Interviewer: The target is the ArnR1-like winged helix-turn-helix domain-containing protein from Sulfolobaceae: MMYEIEMVLNAIKEGAVNPGDAVIKTGLPRYEVLALFHILEELGLIEPIYSKGSHKAFRLTKKGEEILEGLKKGYELYIFVKPNPVQS

The starting nanobody, numbered sequentially, is: EVQLVESGGGLVQPGGSLTLSCAASGFTFSSTPMAWYRQAPGKKRELVAGINSGGSTLYMDSVKGRFTISRDNAKNSVYLQMNSLRAEDTAVYYCARLAGMTAFIALVSHWGQGTLVTVSS

Predicted structure:
Amino acid sequence: MMYEIEMVLNAIKEGAVNPGDAVIKTGLPRYEVLALFHILEELGLIEPIYSKGSHKAFRLTKKGEEILEGLKKGYELYIFVKPNPVQS
Amino acid sequence: EVQLVESGGGLVQPGGSLTLSCAASGFTFSSTPMAWYRQAPGKKRELVAGINSGGSTLYMDSVKGRFTISRDNAKNSVYLQMNSLRAEDTAVYYCARLAGMTAFIALVSHWGQGTLVTVSS
């Protein structure tokens, strides 16, 4: 997960604009790349720059660039995703 | 150089309390988010609680309401008050310096050596 996140973020920094581009650049399975794009968008690390039909193009956010730079330095990324935050 | 030194671990009975301390040096503590992580035997290291430079906190659900993270910028220290301790809280607790933190992610730049907390009858 952490290693794959770095690969996908780096692919986007280097010109990948959608999951298809990132699959080509990273060699990761398509289903993993699709899931990572959803996760990275929800985390605010990538953002759409346009949308046409079902296709989106993405770029790194400022936070996404900061996280990528930290990962390249060997810093460890932890994600805290809760299945159900509502407790009423 | 960055140093994080934990203290305050020990043996405590279920329902008991402990306070962990982390003394930090080698960086601008007051502008740096900090966290406590823990690692039980055979398990992955997991976030317990985090605190940003402005004092805003977050907690994992398993400790919310029982644990309190705090910081004292004058003493370059971060604390974890642990109340109502359970056997499942047994772990090595680590102080962590964060390069970034949001509600969903933390990027850990440095770890302390850890302090053992054992909750046992």

Designer: All structures and outcomes here are computed predictions, and none has been measured.

Interviewer: What happens on mutating the binder's CDR3 isoleucine 105 to glycine?

Designer: It scores below the start. Ile105 sits against the target's Leu43, Leu45, Ile67, Leu77 and Ile79. Glycine probably leaves this hydrophobic patch uncovered, and no reliable complex is predicted.

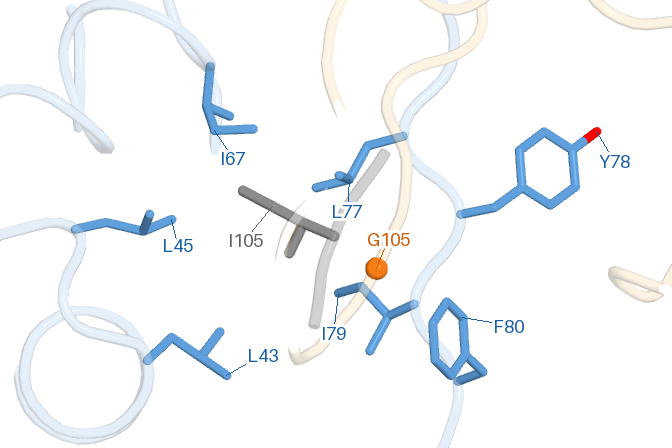
Isoleucine 105 to glycine, with the old side chain gray, the new residue orange, and target residues including Leu43 and Leu77 blue. These views use one predicted model apiece and draw its polar contacts as dashes; the text goes by what most predictions agree on, which may be fewer bonds.

Interviewer: And alanine 99 to valine, isoleucine 105 to leucine and serine 109 to aspartate?

Designer: This also scores below the start, which remains the current lead. Ala99 and Ser109 originally touch target Tyr75. The new arrangement is uncertain, and no single mutation can be blamed.

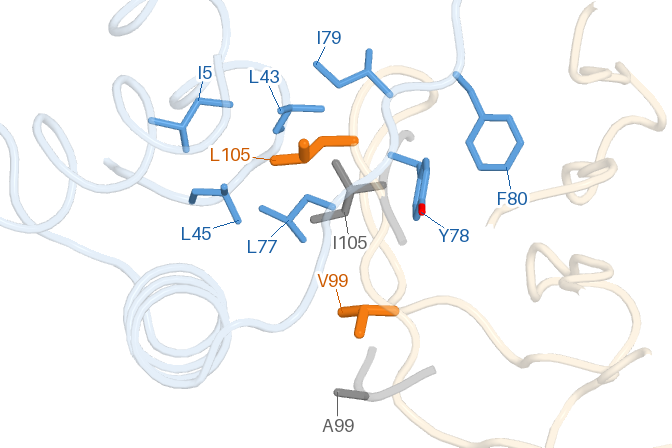
Isoleucine 105 to leucine and alanine 99 to valine, with target Leu43, Leu45 and Leu77.

Interviewer: What about glycine 100 to tyrosine, also in CDR3?

Designer: It scores above the start and becomes the current lead. Glycine has no stable partner, whereas tyrosine lies against the target's helical Lys63 and Ile67. That added packing apparently outweighs binder Phe104 losing contact with target Leu43.

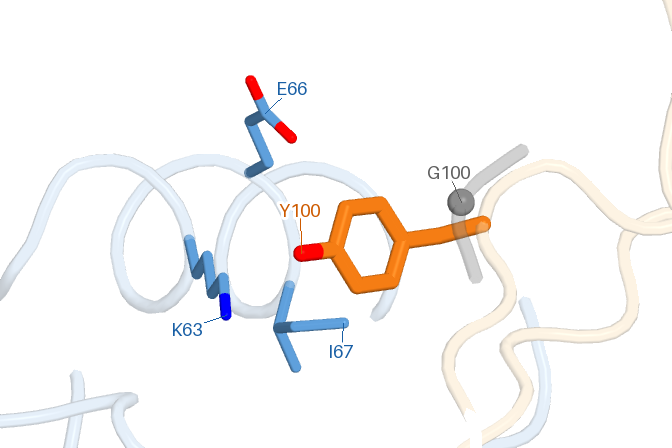
Glycine 100 to tyrosine, with target Lys63, Glu66 and Ile67.

Interviewer: Phenylalanine 104 to glycine, valine 108 to proline and serine 109 to alanine?

Designer: Together they score far below the current lead, without a dependable placement. The backbones of Phe104 and Val108 normally hydrogen-bond to target Phe80 and Glu76. Flexible glycine and proline, which lacks an amide hydrogen, could both disrupt that pairing.

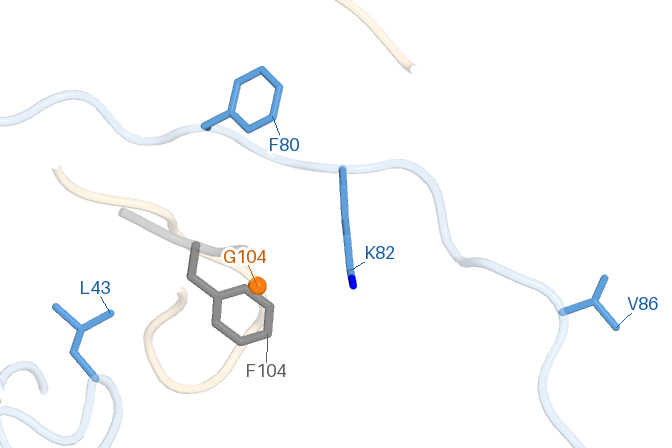
Phenylalanine 104 to glycine, with target Leu43, Phe80 and Lys82.

Interviewer: How about isoleucine 105 to phenylalanine, alanine 106 to valine and leucine 107 to glycine?

Designer: That design scores far below the lead, and its docking is unresolved. Glycine removes the side chain covering target Ile67, Gly70, Tyr75 and Leu77, while phenylalanine may crowd the neighbouring patch.

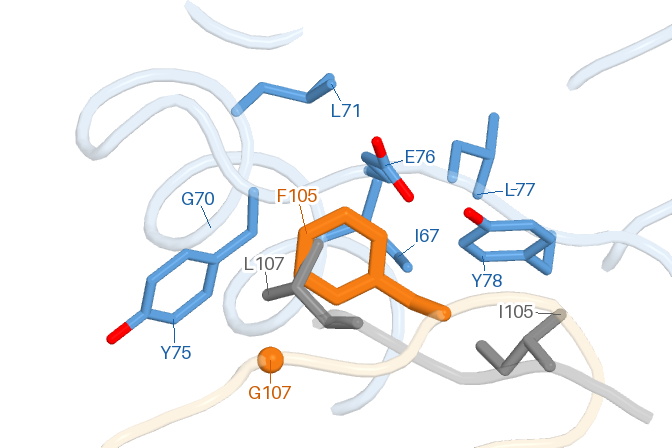
Isoleucine 105 to phenylalanine and leucine 107 to glycine, with target Ile67, Tyr75 and Leu77.

Interviewer: Threonine 102 to aspartate, isoleucine 105 to leucine and alanine 106 to isoleucine?

Designer: This scores far above the current lead and replaces it. Thr102 only grazes target Phe80, but Asp102 forms a salt bridge with target Lys63. Leu105 keeps the target's Leu43, Leu77 and Ile79 and adds Leu45, Lys63 and Ile67. Ile106 retains alanine's backbone bond to target Tyr78 and its packing against Phe80.

Elsewhere, binder Thr57 and Tyr59 reach target Gln87, and binder Ala103 bonds to target Asn84. Charge pairing and fuller packing plausibly help, but the mutations' effects cannot be separated.

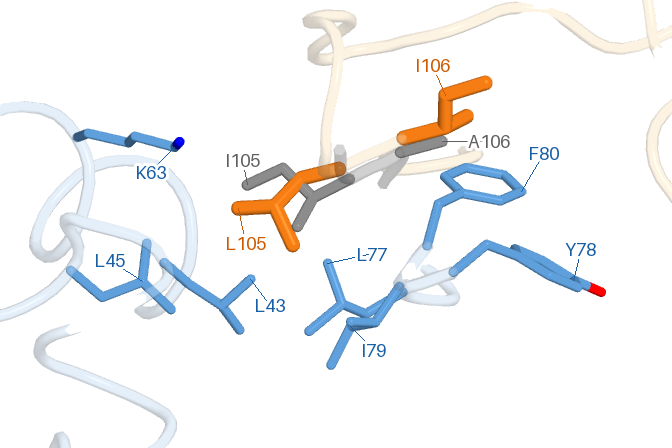
Isoleucine 105 to leucine and alanine 106 to isoleucine, with target Leu43, Lys63 and Phe80.

Interviewer: Alanine 103 to tyrosine, leucine 105 to proline and serine 109 to glycine?

Designer: They score far below the new lead, with no credible pose. Proline probably sacrifices Leu105's hydrophobic packing and distorts the loop, though the other mutations may contribute.

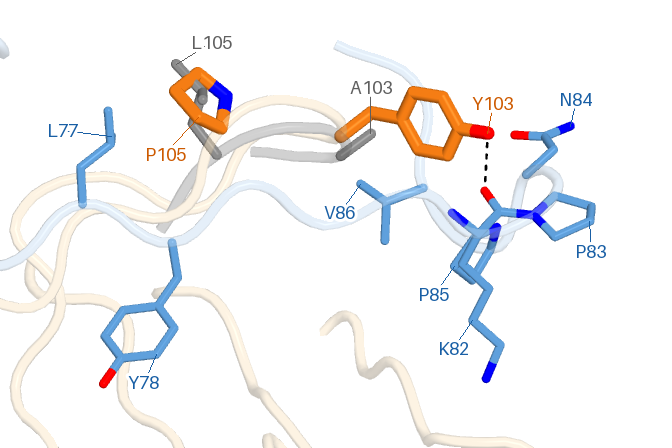
Leucine 105 to proline and alanine 103 to tyrosine, with target Leu77, Tyr78 and Asn84.

Interviewer: What does leucine 107 to valine do alone?

Designer: It scores below the lead. Leucine touches target Ile67, Tyr75 and Leu77, while valine keeps only Tyr75, suggesting it is too short. The binder's contacts with target Gln87 also disappear, as does Leu105's with target Lys63.

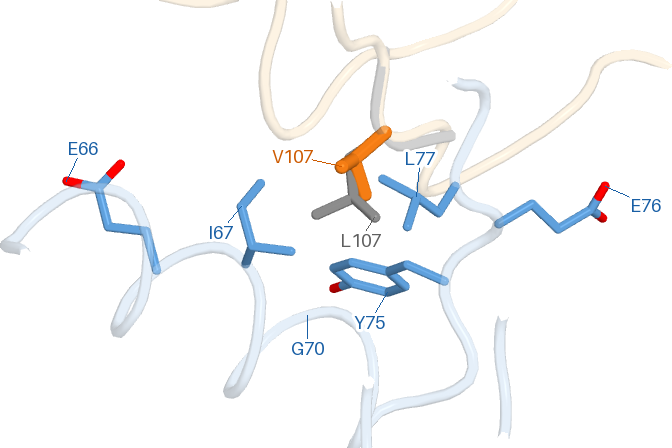
Leucine 107 to valine, with target Ile67, Tyr75 and Leu77.

Interviewer: And threonine 57 to asparagine, in CDR2?

Designer: It scores about level, so the lead stays. The backbone bond to target Gln87 fades to a glancing contact, suggesting that bond is dispensable.

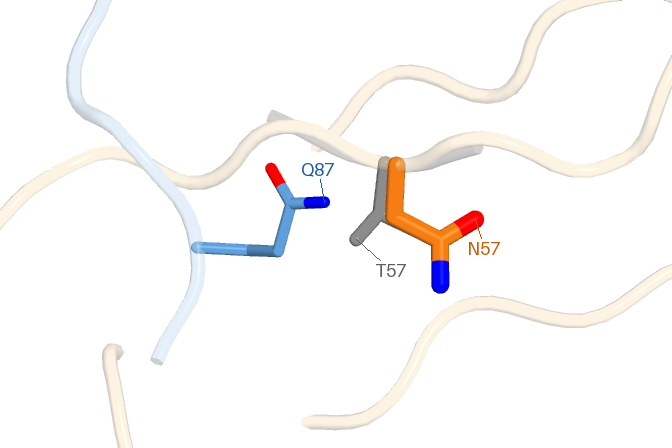
Threonine 57 to asparagine, with target Gln87.

Interviewer: Threonine 57 to leucine, aspartate 102 to glutamine and leucine 107 to arginine?

Designer: The combination scores far below the lead and cannot be placed reliably. Glutamine removes the charge paired with target Lys63, and arginine brings a charge to a hydrophobic site. Either could be costly.

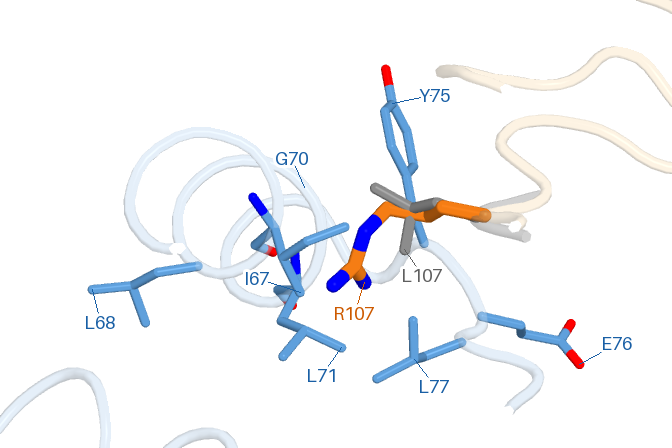
Leucine 107 to arginine, overlaid on the lead's pose, with target Ile67, Tyr75 and Leu77.

Interviewer: What about threonine 57 to histidine, leucine 58 to tryptophan and isoleucine 106 to lysine?

Designer: These score roughly even with the lead and are not kept. His57 preserves the bond to target Gln87, and Trp58 touches target Val86 as well as Asn84. Lys106 still bonds to target Tyr78 and rests against Phe80, perhaps using its hydrocarbon stem.

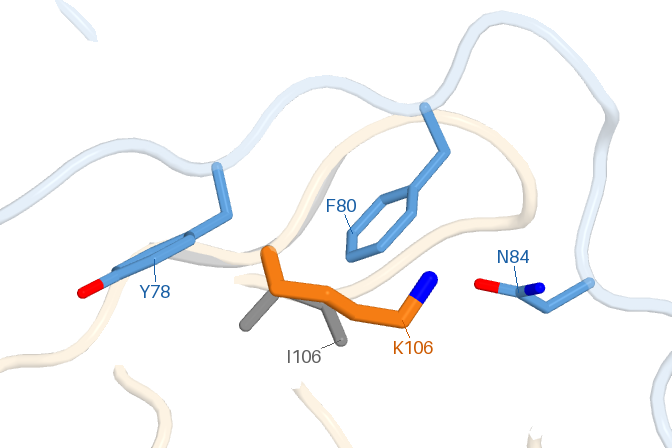
Isoleucine 106 to lysine, with target Tyr78, Phe80 and Asn84.

Interviewer: Serine 56 to threonine, tyrosine 100 to glycine and phenylalanine 104 to asparagine?

Designer: This design scores below the lead. Gly100 gives up target Lys63 and Ile67, reversing an earlier gain. Asn104 keeps the backbone bond to target Phe80 but trades Pro83 for Leu43. Position 56 loses its faint contacts and the bonds to target Asn84 and Gln87 vanish, so the cause may be shared.

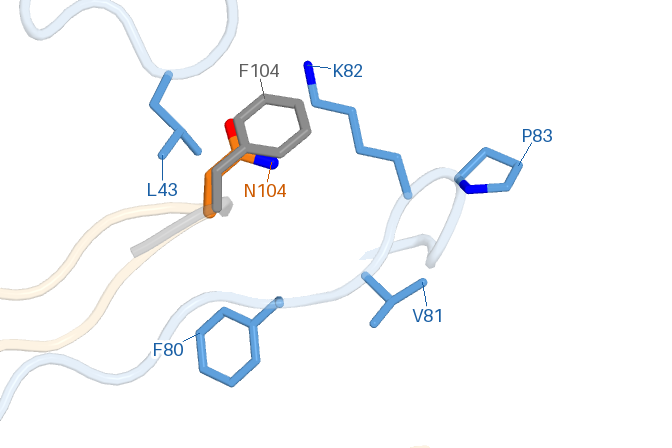
Phenylalanine 104 to asparagine, with target Leu43, Phe80 and Pro83.

Interviewer: How does serine 109 to tyrosine fare?

Designer: It scores far below the lead. Both residues touch target Tyr75, and only binder Tyr59's contact with target Gln87 is lost. The contacts do not explain so large a drop.

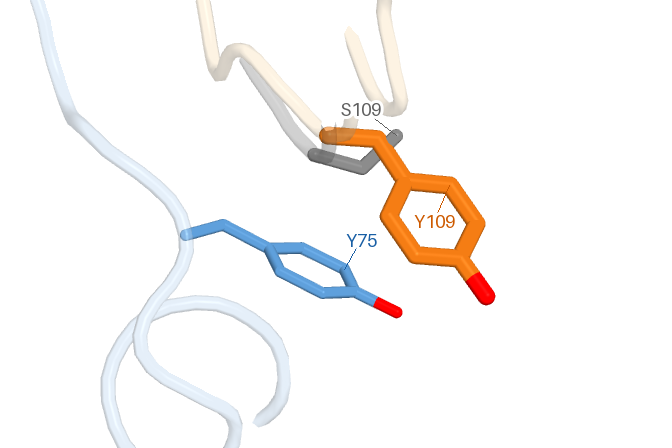
Serine 109 to tyrosine, with target Tyr75.

Interviewer: Threonine 57 to leucine, alanine 103 to tyrosine and valine 108 to tyrosine?

Designer: That scores far below the lead too. Positions 57 and 103 lose their backbone bonds. Tyr108 stays bonded to target Glu76 but abandons Tyr78, as do framework Tyr37 and Trp111, and Trp111 loses its hydrogen bond to Glu76. The larger ring may push the framework away.

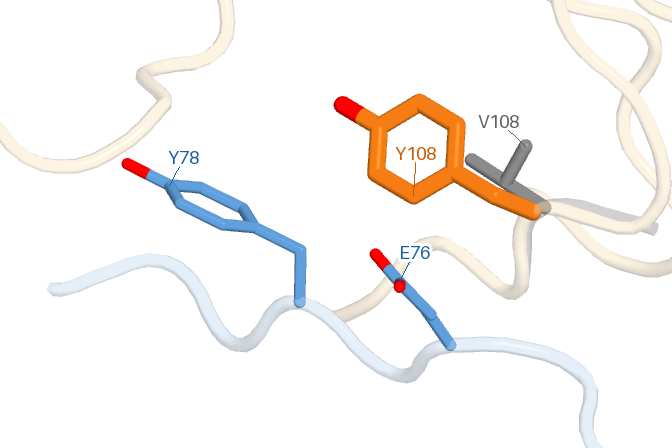
Valine 108 to tyrosine, with target Glu76 and Tyr78.

Interviewer: And tyrosine 100 to arginine?

Designer: It scores about the same as the lead, so tyrosine stays. Arginine gains a salt bridge with target Glu66 but leaves Ile67 and sits near positive Lys63, while binder Leu105 loses some packing. These effects may cancel.

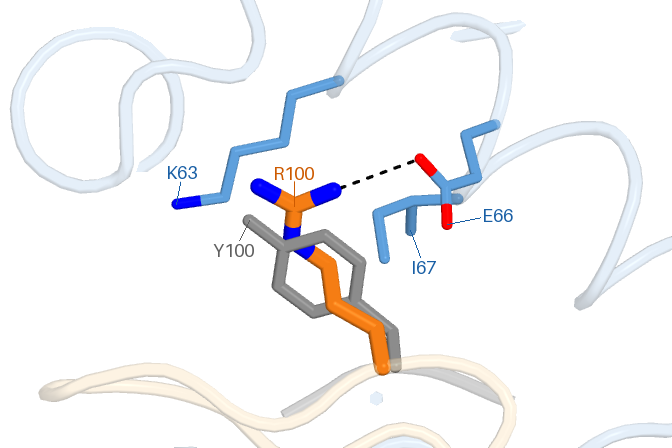
Tyrosine 100 to arginine, with target Lys63, Glu66 and Ile67.

Interviewer: Leucine 58 to phenylalanine?

Designer: It scores on a par with the lead and is not kept. This CDR2 position shifts from target Asn84 to Pro85, binder Phe104 gains target Lys82, and the contacts with target Gln87 go. This target loop seems to accept several arrangements.

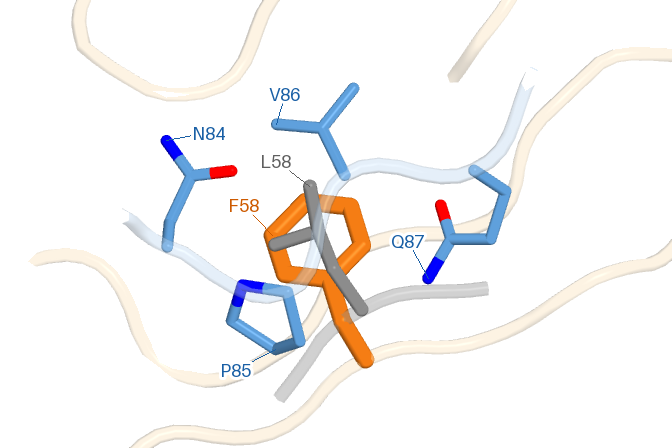
Leucine 58 to phenylalanine, with target Asn84, Pro85 and Gln87.

Interviewer: Which design is best overall?

Designer: The one carrying Tyr100, Asp102, Leu105 and Ile106. It scores far above the start, with a moderately confident predicted interface: EVQLVESGGGLVQPGGSLTLSCAASGFTFSSTPMAWYRQAPGKKRELVAGINSGGSTLYMDSVKGRFTISRDNAKNSVYLQMNSLRAEDTAVYYCARLAYMDAFLILVSHWGQGTLVTVSS

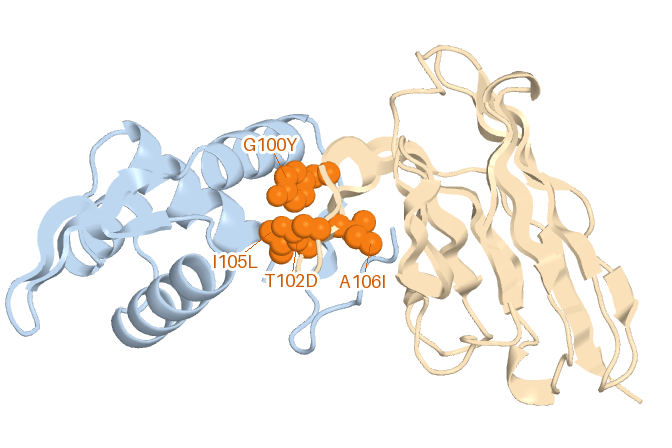
The final complex, with the target pale blue, the binder pale orange and mutated side chains as orange spheres.

Interviewer: What does this target want from a binder?

Designer: The predictions favor a CDR3 whose backbone at 104, 106 and 108 pairs with target Phe80, Tyr78 and Glu76, supported by framework Tyr37, Leu47 and Trp111. They favor leucines at 105 and 107 over the hydrophobic patch, tyrosine or arginine at 100 against the helix and, less certainly, aspartate at 102 facing target Lys63. Binder positions 57, 58 and 106 appear tolerant.

They disfavor shortening 105 or 107 and putting tyrosine at 109. Judging only from combined mutations, proline in the paired stretch, charge at 107 and a large ring at 108 are also best avoided.